Interviewer: How does a small helical binder grip a site where leucines and a tyrosine lie among charged side chains and loop backbone? It has to cover the greasy parts while giving the polar groups partners to replace water. The target is pyridoxamine 5'-phosphate oxidase from Alphaproteobacteria.

Target sequence: MKNPFKKFDNWFAYAKKKCAEDHTAFALATIDSKSQPHCRVVLLKKITKDGFVFFTNLNSNKGKHFLKNNKLAMCFYWHSIDRQIRIIGKGTLIKRKQSDKYFSTRLRGSQIGAWASDQSTNLKSRDQLVKKVDFYKKKYEGKKVPRPDYWQGIKIIPDEFEFWRQGKFRLHNRKLFYLESNSWKLKKLSP

Starting minibinder, 63 residues: NSEEDLEFIFLLLRKAAQNLRDAKRDKKGAEDYIDRAEILLRFARRQARQFLRSQRDNDDRRR

Structure prediction before any mutation:
């Protein structure tokens, strides 16, 4: 089978059942304006037919990197089941209504936190965060909390997948899927 | 700093304009391009308001 999305779905479902850690967590790699890579953990929120969605504050470093350079990489490492998936591709903003829909499902505290923790500014103290939380709690008391304009979903559209599994005698299984002329090709890699 | 903040606002505006040009070129994807342009424009407006607030805060400190 040369459909890496189906293989991803099978491995993701297996990880959901078996891995000890949060199976939705992945390392997201971004590139800054000086071509320096950066990496941090984010959570996968949705799998679509053509991509993988996470949400972020566009004022954060990862958001600013993406807006300048949409090349992204993902690494799911499920150490407890000895599996890894690496993905490279390009990000695109999802529709506002899709971001609104997801935001509306978040716990109210998380919605308020999205307003209070505007990552475009350094918080100088814990007291500043608490005051911002209290301000937005009062501002939206008795009301639906709207999504901030800077809180957006990004869909990563892959052009390569690498499936890695620990093998006998450290001869790990590595299968690379890559997109060539709109068709997925498969290559087995040396360990 | 103020120069970096302004450059980021201009980046957002350029990206929005590119999406509008792409909407003209690609009729099938036009609604998606327009929606992305609106995201970028709303974000740029917020950044501009923050920039203006930071300029007033600096002026107040100099009094």

Designer: Every structure and binding outcome here is computed, not measured. Each step is compared with the parent, the best design so far. The starting design has no reliably predicted position on the target.

Interviewer: After I39Y, L40A and F43H, all in its second helix, how well does the binder bind?

Designer: Probably less well than before. Neither version docks convincingly, so contacts cannot explain the loss, and no single mutation can be blamed. All three are dropped.

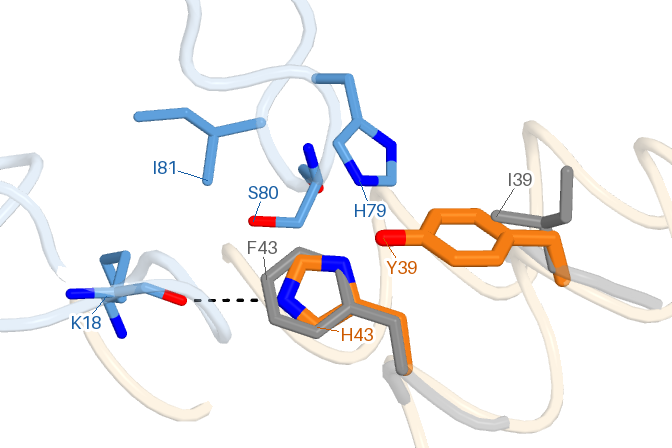
F43H and I39Y near target K18, H79, S80 and I81, with the old binder laid onto the new pose, old side chains gray, new ones orange and target residues blue. The close-ups each come from a single predicted structure, whose polar contacts are dashed; the text counts only contacts that most of the models share.

Interviewer: Say we put D35E into that helix. Gain, loss or no real change?

Designer: No real change is predicted. The acid grows by one carbon, the binder's placement stays uncertain, and D35 remains.

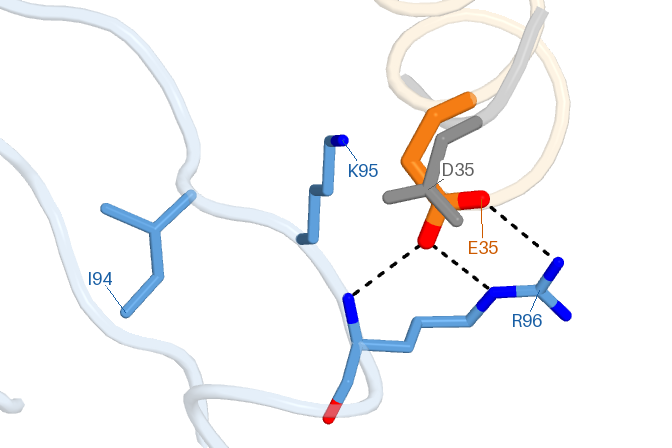
D35E beside target I94, K95 and R96.

Interviewer: Would binding be better or worse after L40V?

Designer: Worse, by prediction. Valine is shorter than leucine and less comfortable in a helix, which may matter, but there is no dependable pose to check that against. L40 stays.

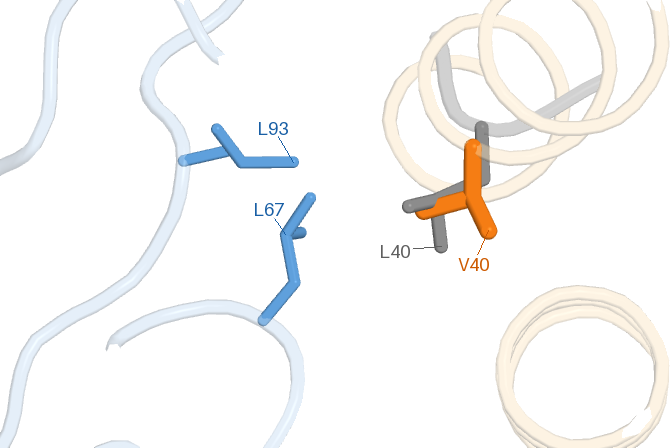
L40V beside target L67 and L93.

Interviewer: Is F43Y worth making?

Designer: Probably not; binding is predicted to fall. The ring gains a hydroxyl, but with both poses unsettled I cannot say what it meets. The parent is unchanged.

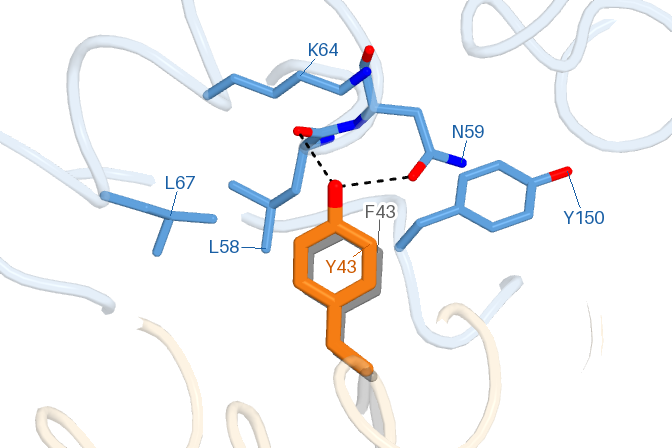
F43Y among target L58, N59, K64, L67 and Y150.

Interviewer: What's the verdict on R46Y, further along the second helix?

Designer: Favorable: stronger predicted binding, and the first credible pose. The new tyrosine rests against target Y150 and hydrogen-bonds to target D118. A rigid ring with a polar tip plausibly suits that pair better than a flexible arginine. This becomes the parent.

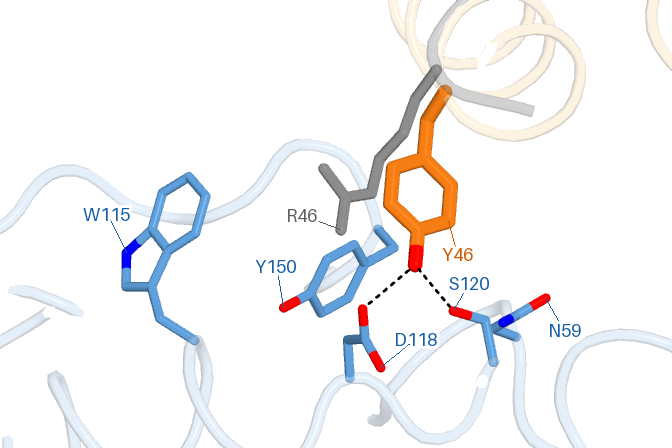
R46Y with target N59, D118 and Y150.

Interviewer: Tell me what D35E does to affinity in this parent.

Designer: It is predicted to lower it. Binder D35 lies against target K95 and R96, making a salt bridge to R96 and a hydrogen bond to its backbone. With glutamate the pose becomes uncertain again, so keeping the charge is apparently not enough here. D35 stays.

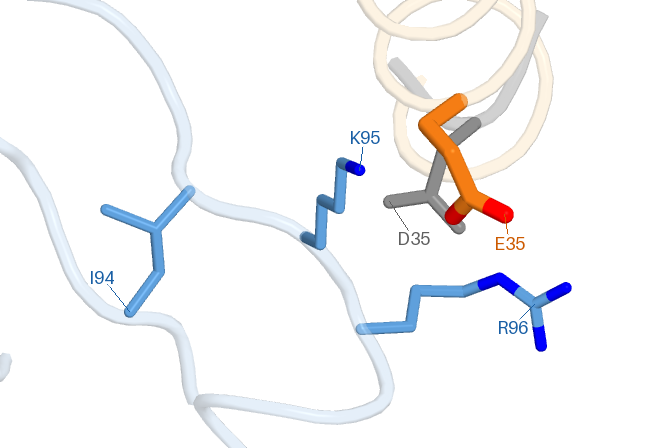
D35E with target I94, K95 and R96.

Interviewer: And how well does it bind after E38Y, one turn along?

Designer: Probably about as well as before. Binder E38 touches target R96 and forms a salt bridge with it. Tyrosine keeps the contact without the bridge, while a close approach of like charges, binder R42 and target R96, disappears. Those effects may cancel. The parent keeps E38.

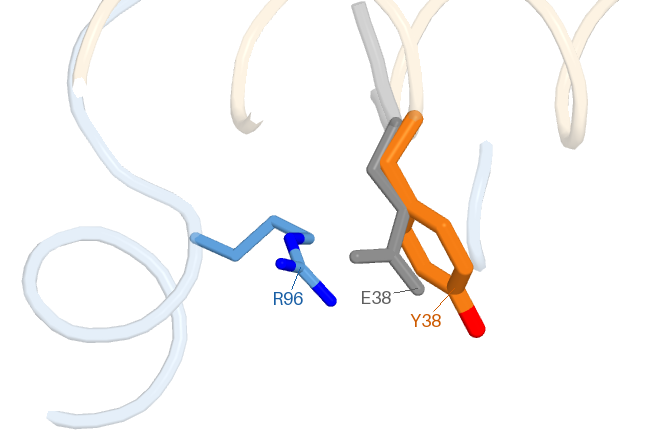
E38Y beside target R96.

Interviewer: Suppose Q50K goes into the second helix. Gain, loss or neither?

Designer: A predicted gain, and it is kept. The glutamine has no steady partner, whereas the lysine hydrogen-bonds to target S120, despite coming near the positive target K64. Binder Y46 also gains packing and a hydrogen bond with target N59, so part of the benefit may be indirect.

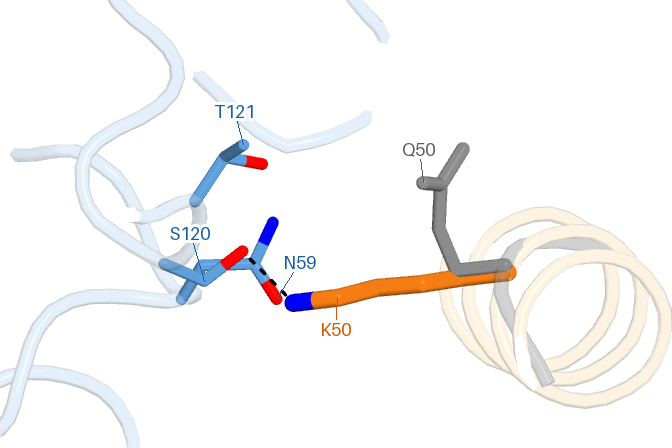
Q50K with target N59, S120 and T121.

Interviewer: Better or worse after D35N?

Designer: Worse, the prediction says. Asparagine hydrogen-bonds to the backbone of target I94 and R96 and still touches K95, but gives up aspartate's salt bridge and packing with R96. Binder R36 also leaves target L93. The extra backbone bond seems not to repay these losses, so D35 stays.

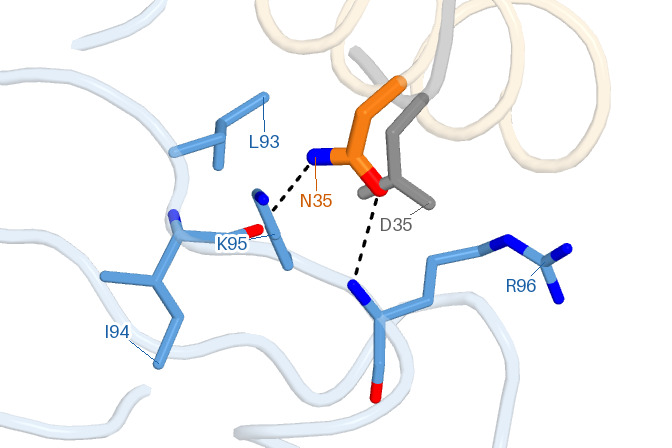
D35N beside target L93, I94, K95 and R96.

Interviewer: I'm thinking about K15M in the first helix, with D35V and I39H. Worth it?

Designer: Probably not; binding is predicted to fall sharply, and no trustworthy pose remains. In the parent, binder K15 hydrogen-bonds to the backbone of target L67, binder D35 pairs with target R96, and binder I39 nestles against target L93, R96 and Q152. The mutations remove two polar groups and make a hydrophobic contact polar. Any of them could be responsible, and none is kept.

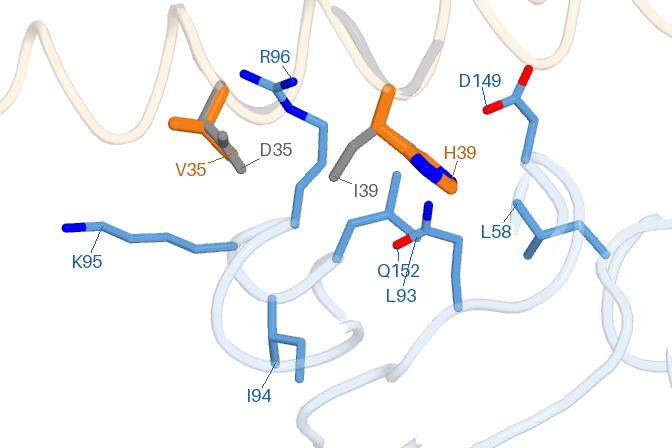
I39H and D35V near target L93, K95, R96 and Q152, with the variant laid onto the parent's pose.

Interviewer: What's the verdict on D32F, early in the second helix?

Designer: Unfavorable: weaker binding is expected. A salt bridge to target K95 becomes simple packing on that lysine, and binder R45 loses its bridge to target D149. A ring seems a poor substitute for charge pairing here, and D32 stays.

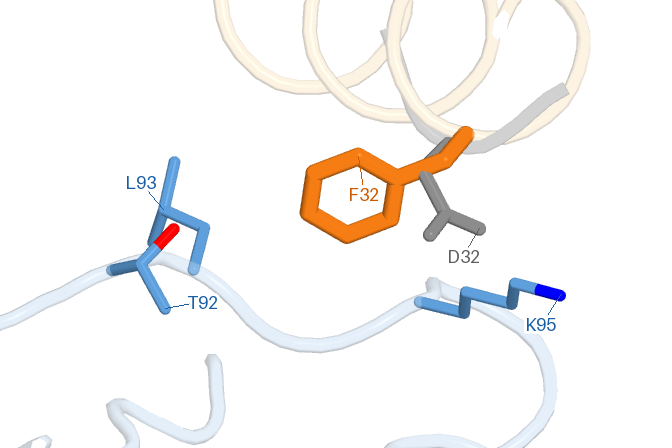
D32F with target T92, L93 and K95.

Interviewer: Tell me what F8W, R36Q and Q47N together do to affinity.

Designer: They raise predicted affinity, and all three carry forward. In the first helix, W8 keeps phenylalanine's contacts with target K64, L67 and K68 and adds a hydrogen bond to target N59, which its ring NH makes possible. Binder N47 bonds to that same asparagine, as Q47 does in the parent. Position 36 trades a bond to target T92 and packing on target L93 for a bond to the L93 backbone.

Elsewhere, binder R42 gains contact with target R96 but loses its salt bridge to target D149. Binder D35 loses its bridge too, and binder L40 leaves target L93. The gain cannot be assigned to any one mutation.

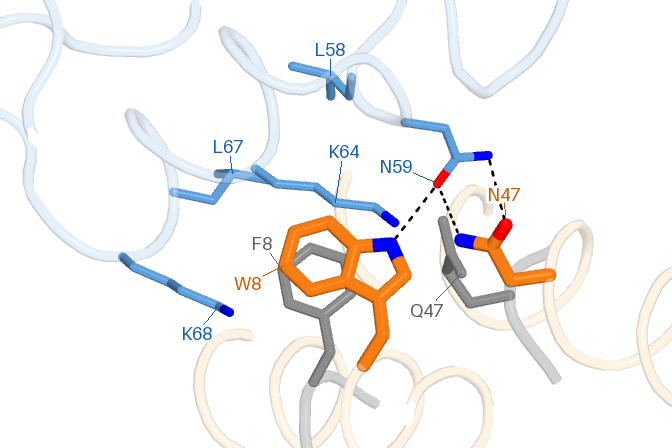
F8W and Q47N with target N59, K64, L67 and K68.

Interviewer: After F43L, how well does it bind?

Designer: Probably better than before. Phenylalanine touches target L58, N59, L67 and Y150, while leucine touches only L58 and Y150. Binder L40 now reaches target L67, and binder D35 regains its salt bridge, although binder Q36 loses its backbone bond and binder R42 its packing on target R96. The smaller side chain may let the helix settle more comfortably. L43 is kept.

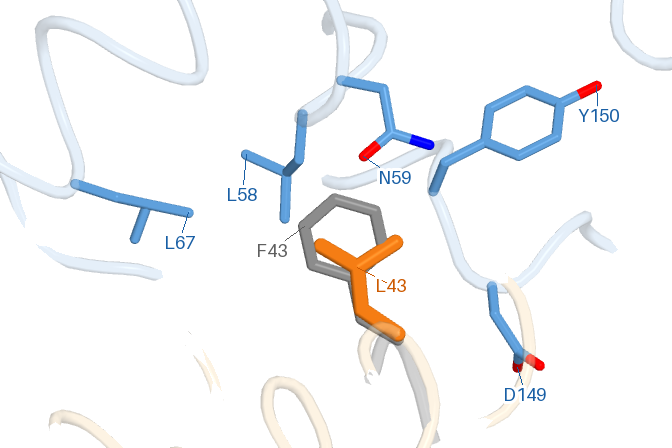
F43L among target L58, N59, L67 and Y150.

Interviewer: Say we introduce K15F, I39E and N47H. Gain, loss or no real change?

Designer: A large predicted loss, with no reliable docking. Phenylalanine cannot make the lysine's bond to the backbone of target L67, glutamate puts charge where isoleucine meets target L93, and histidine may not reproduce the bond to target N59. These possible causes cannot be separated. The parent stands.

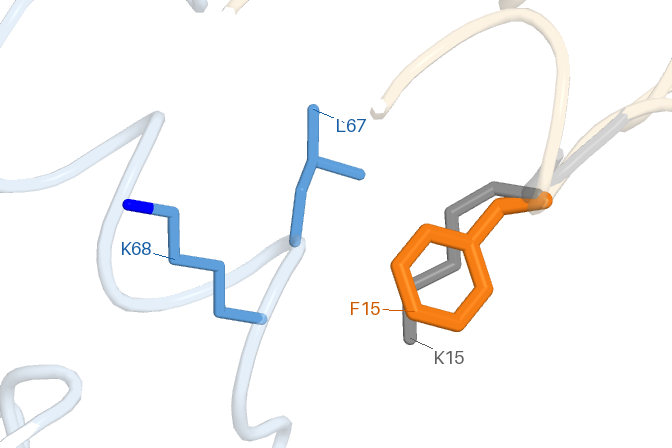
K15F near target L67 and K68, with the variant laid onto the parent's pose.

Interviewer: Would the current parent bind better or worse with D35E?

Designer: Neither; it is expected to be similar. Glutamate keeps aspartate's contact with target K95, along with the backbone bond and salt bridge to target R96. Binder D32 loses its bridge, while binder Q36 and Y46 gain hydrogen bonds to target L93 and D118, respectively. D35 stays, but the cost of this mutation evidently depends on the rest of the binder.

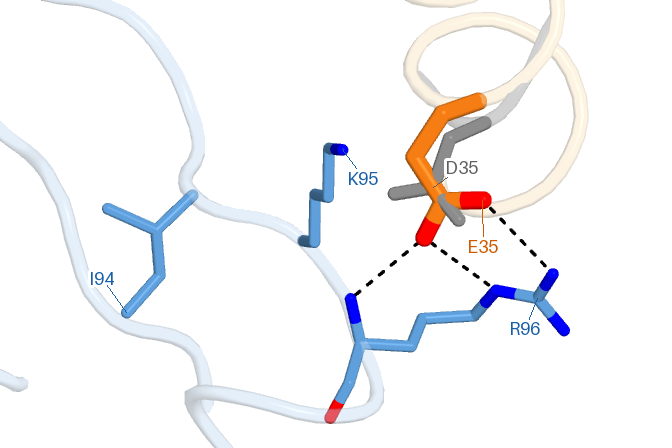
D35E alongside target I94, K95 and R96.

Interviewer: Is L43W worth making?

Designer: Probably not; a steep fall in binding is predicted. Tryptophan keeps leucine's partners, adds target N59 and L67, and hydrogen-bonds to N59. Binder L11 and L12 also reach target L67, while binder L40 loses it. The added contacts do not explain the fall, though excess bulk would fit the results with leucine and tyrosine here. L43 stays.

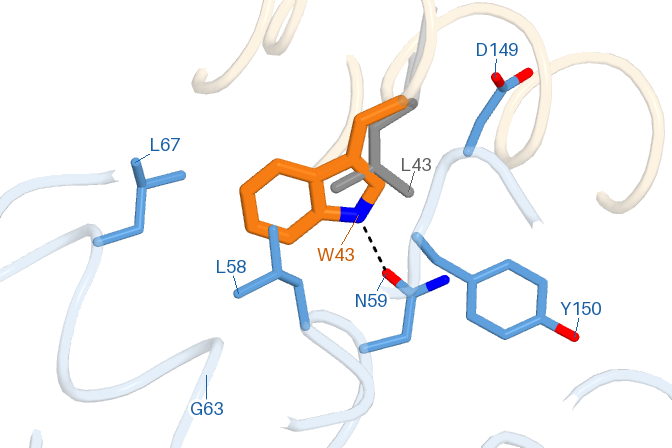
L43W among target L58, N59, L67 and Y150.

Interviewer: Which design comes out best overall?

Designer: The one carrying F8W, R36Q, F43L, R46Y, Q47N and Q50K. Its predicted binding is far better than the start's, and its interface is modelled with confidence.

Final sequence: NSEEDLEWIFLLLRKAAQNLRDAKRDKKGAEDYIDQAEILLRLARYNARKFLRSQRDNDDRRR

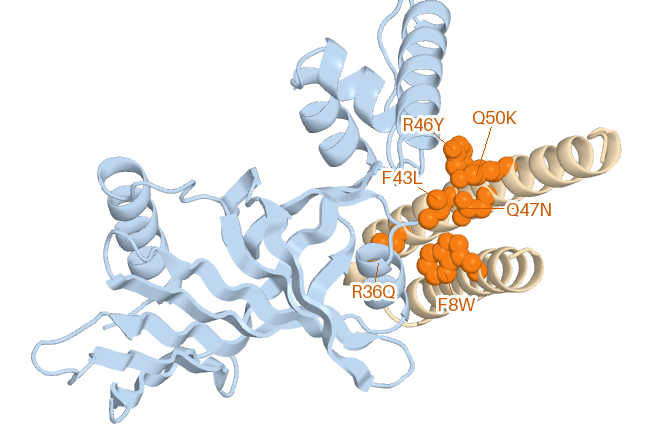
The whole final complex, with the target pale blue, the binder pale orange and side chains that differ from the start as orange spheres.

Interviewer: So what does this target want from a binder?

Designer: The predictions favor a second helix with an aliphatic middle: I39 against target L93, L40 against target L67, and L43 against target L58 and Y150. Beside these, they favor tyrosine at 46, also on target Y150. Lysine at 50 helps when introduced, though it has no steady contact in the final model.

Around that patch, they favor matched polar groups. Binder acids D32, D35 and E38 face target K95 and R96, although tyrosine is tolerated at 38. Binder Q36 bonds to target T92, and binder N47 to target N59. From the first helix, W8 covers target K64, L67 and K68 and also bonds to N59, while binder L11 touches target K68 and binder K15 bonds to the backbone of target L67.

They disfavor large rings at binder position 43, valine at 40, and losing the acid at 32 or 35. Polar residues at 39 and hydrophobic ones at 15 are suspect, but appear only in combinations. As position 43 shows, more contacts need not mean stronger predicted binding.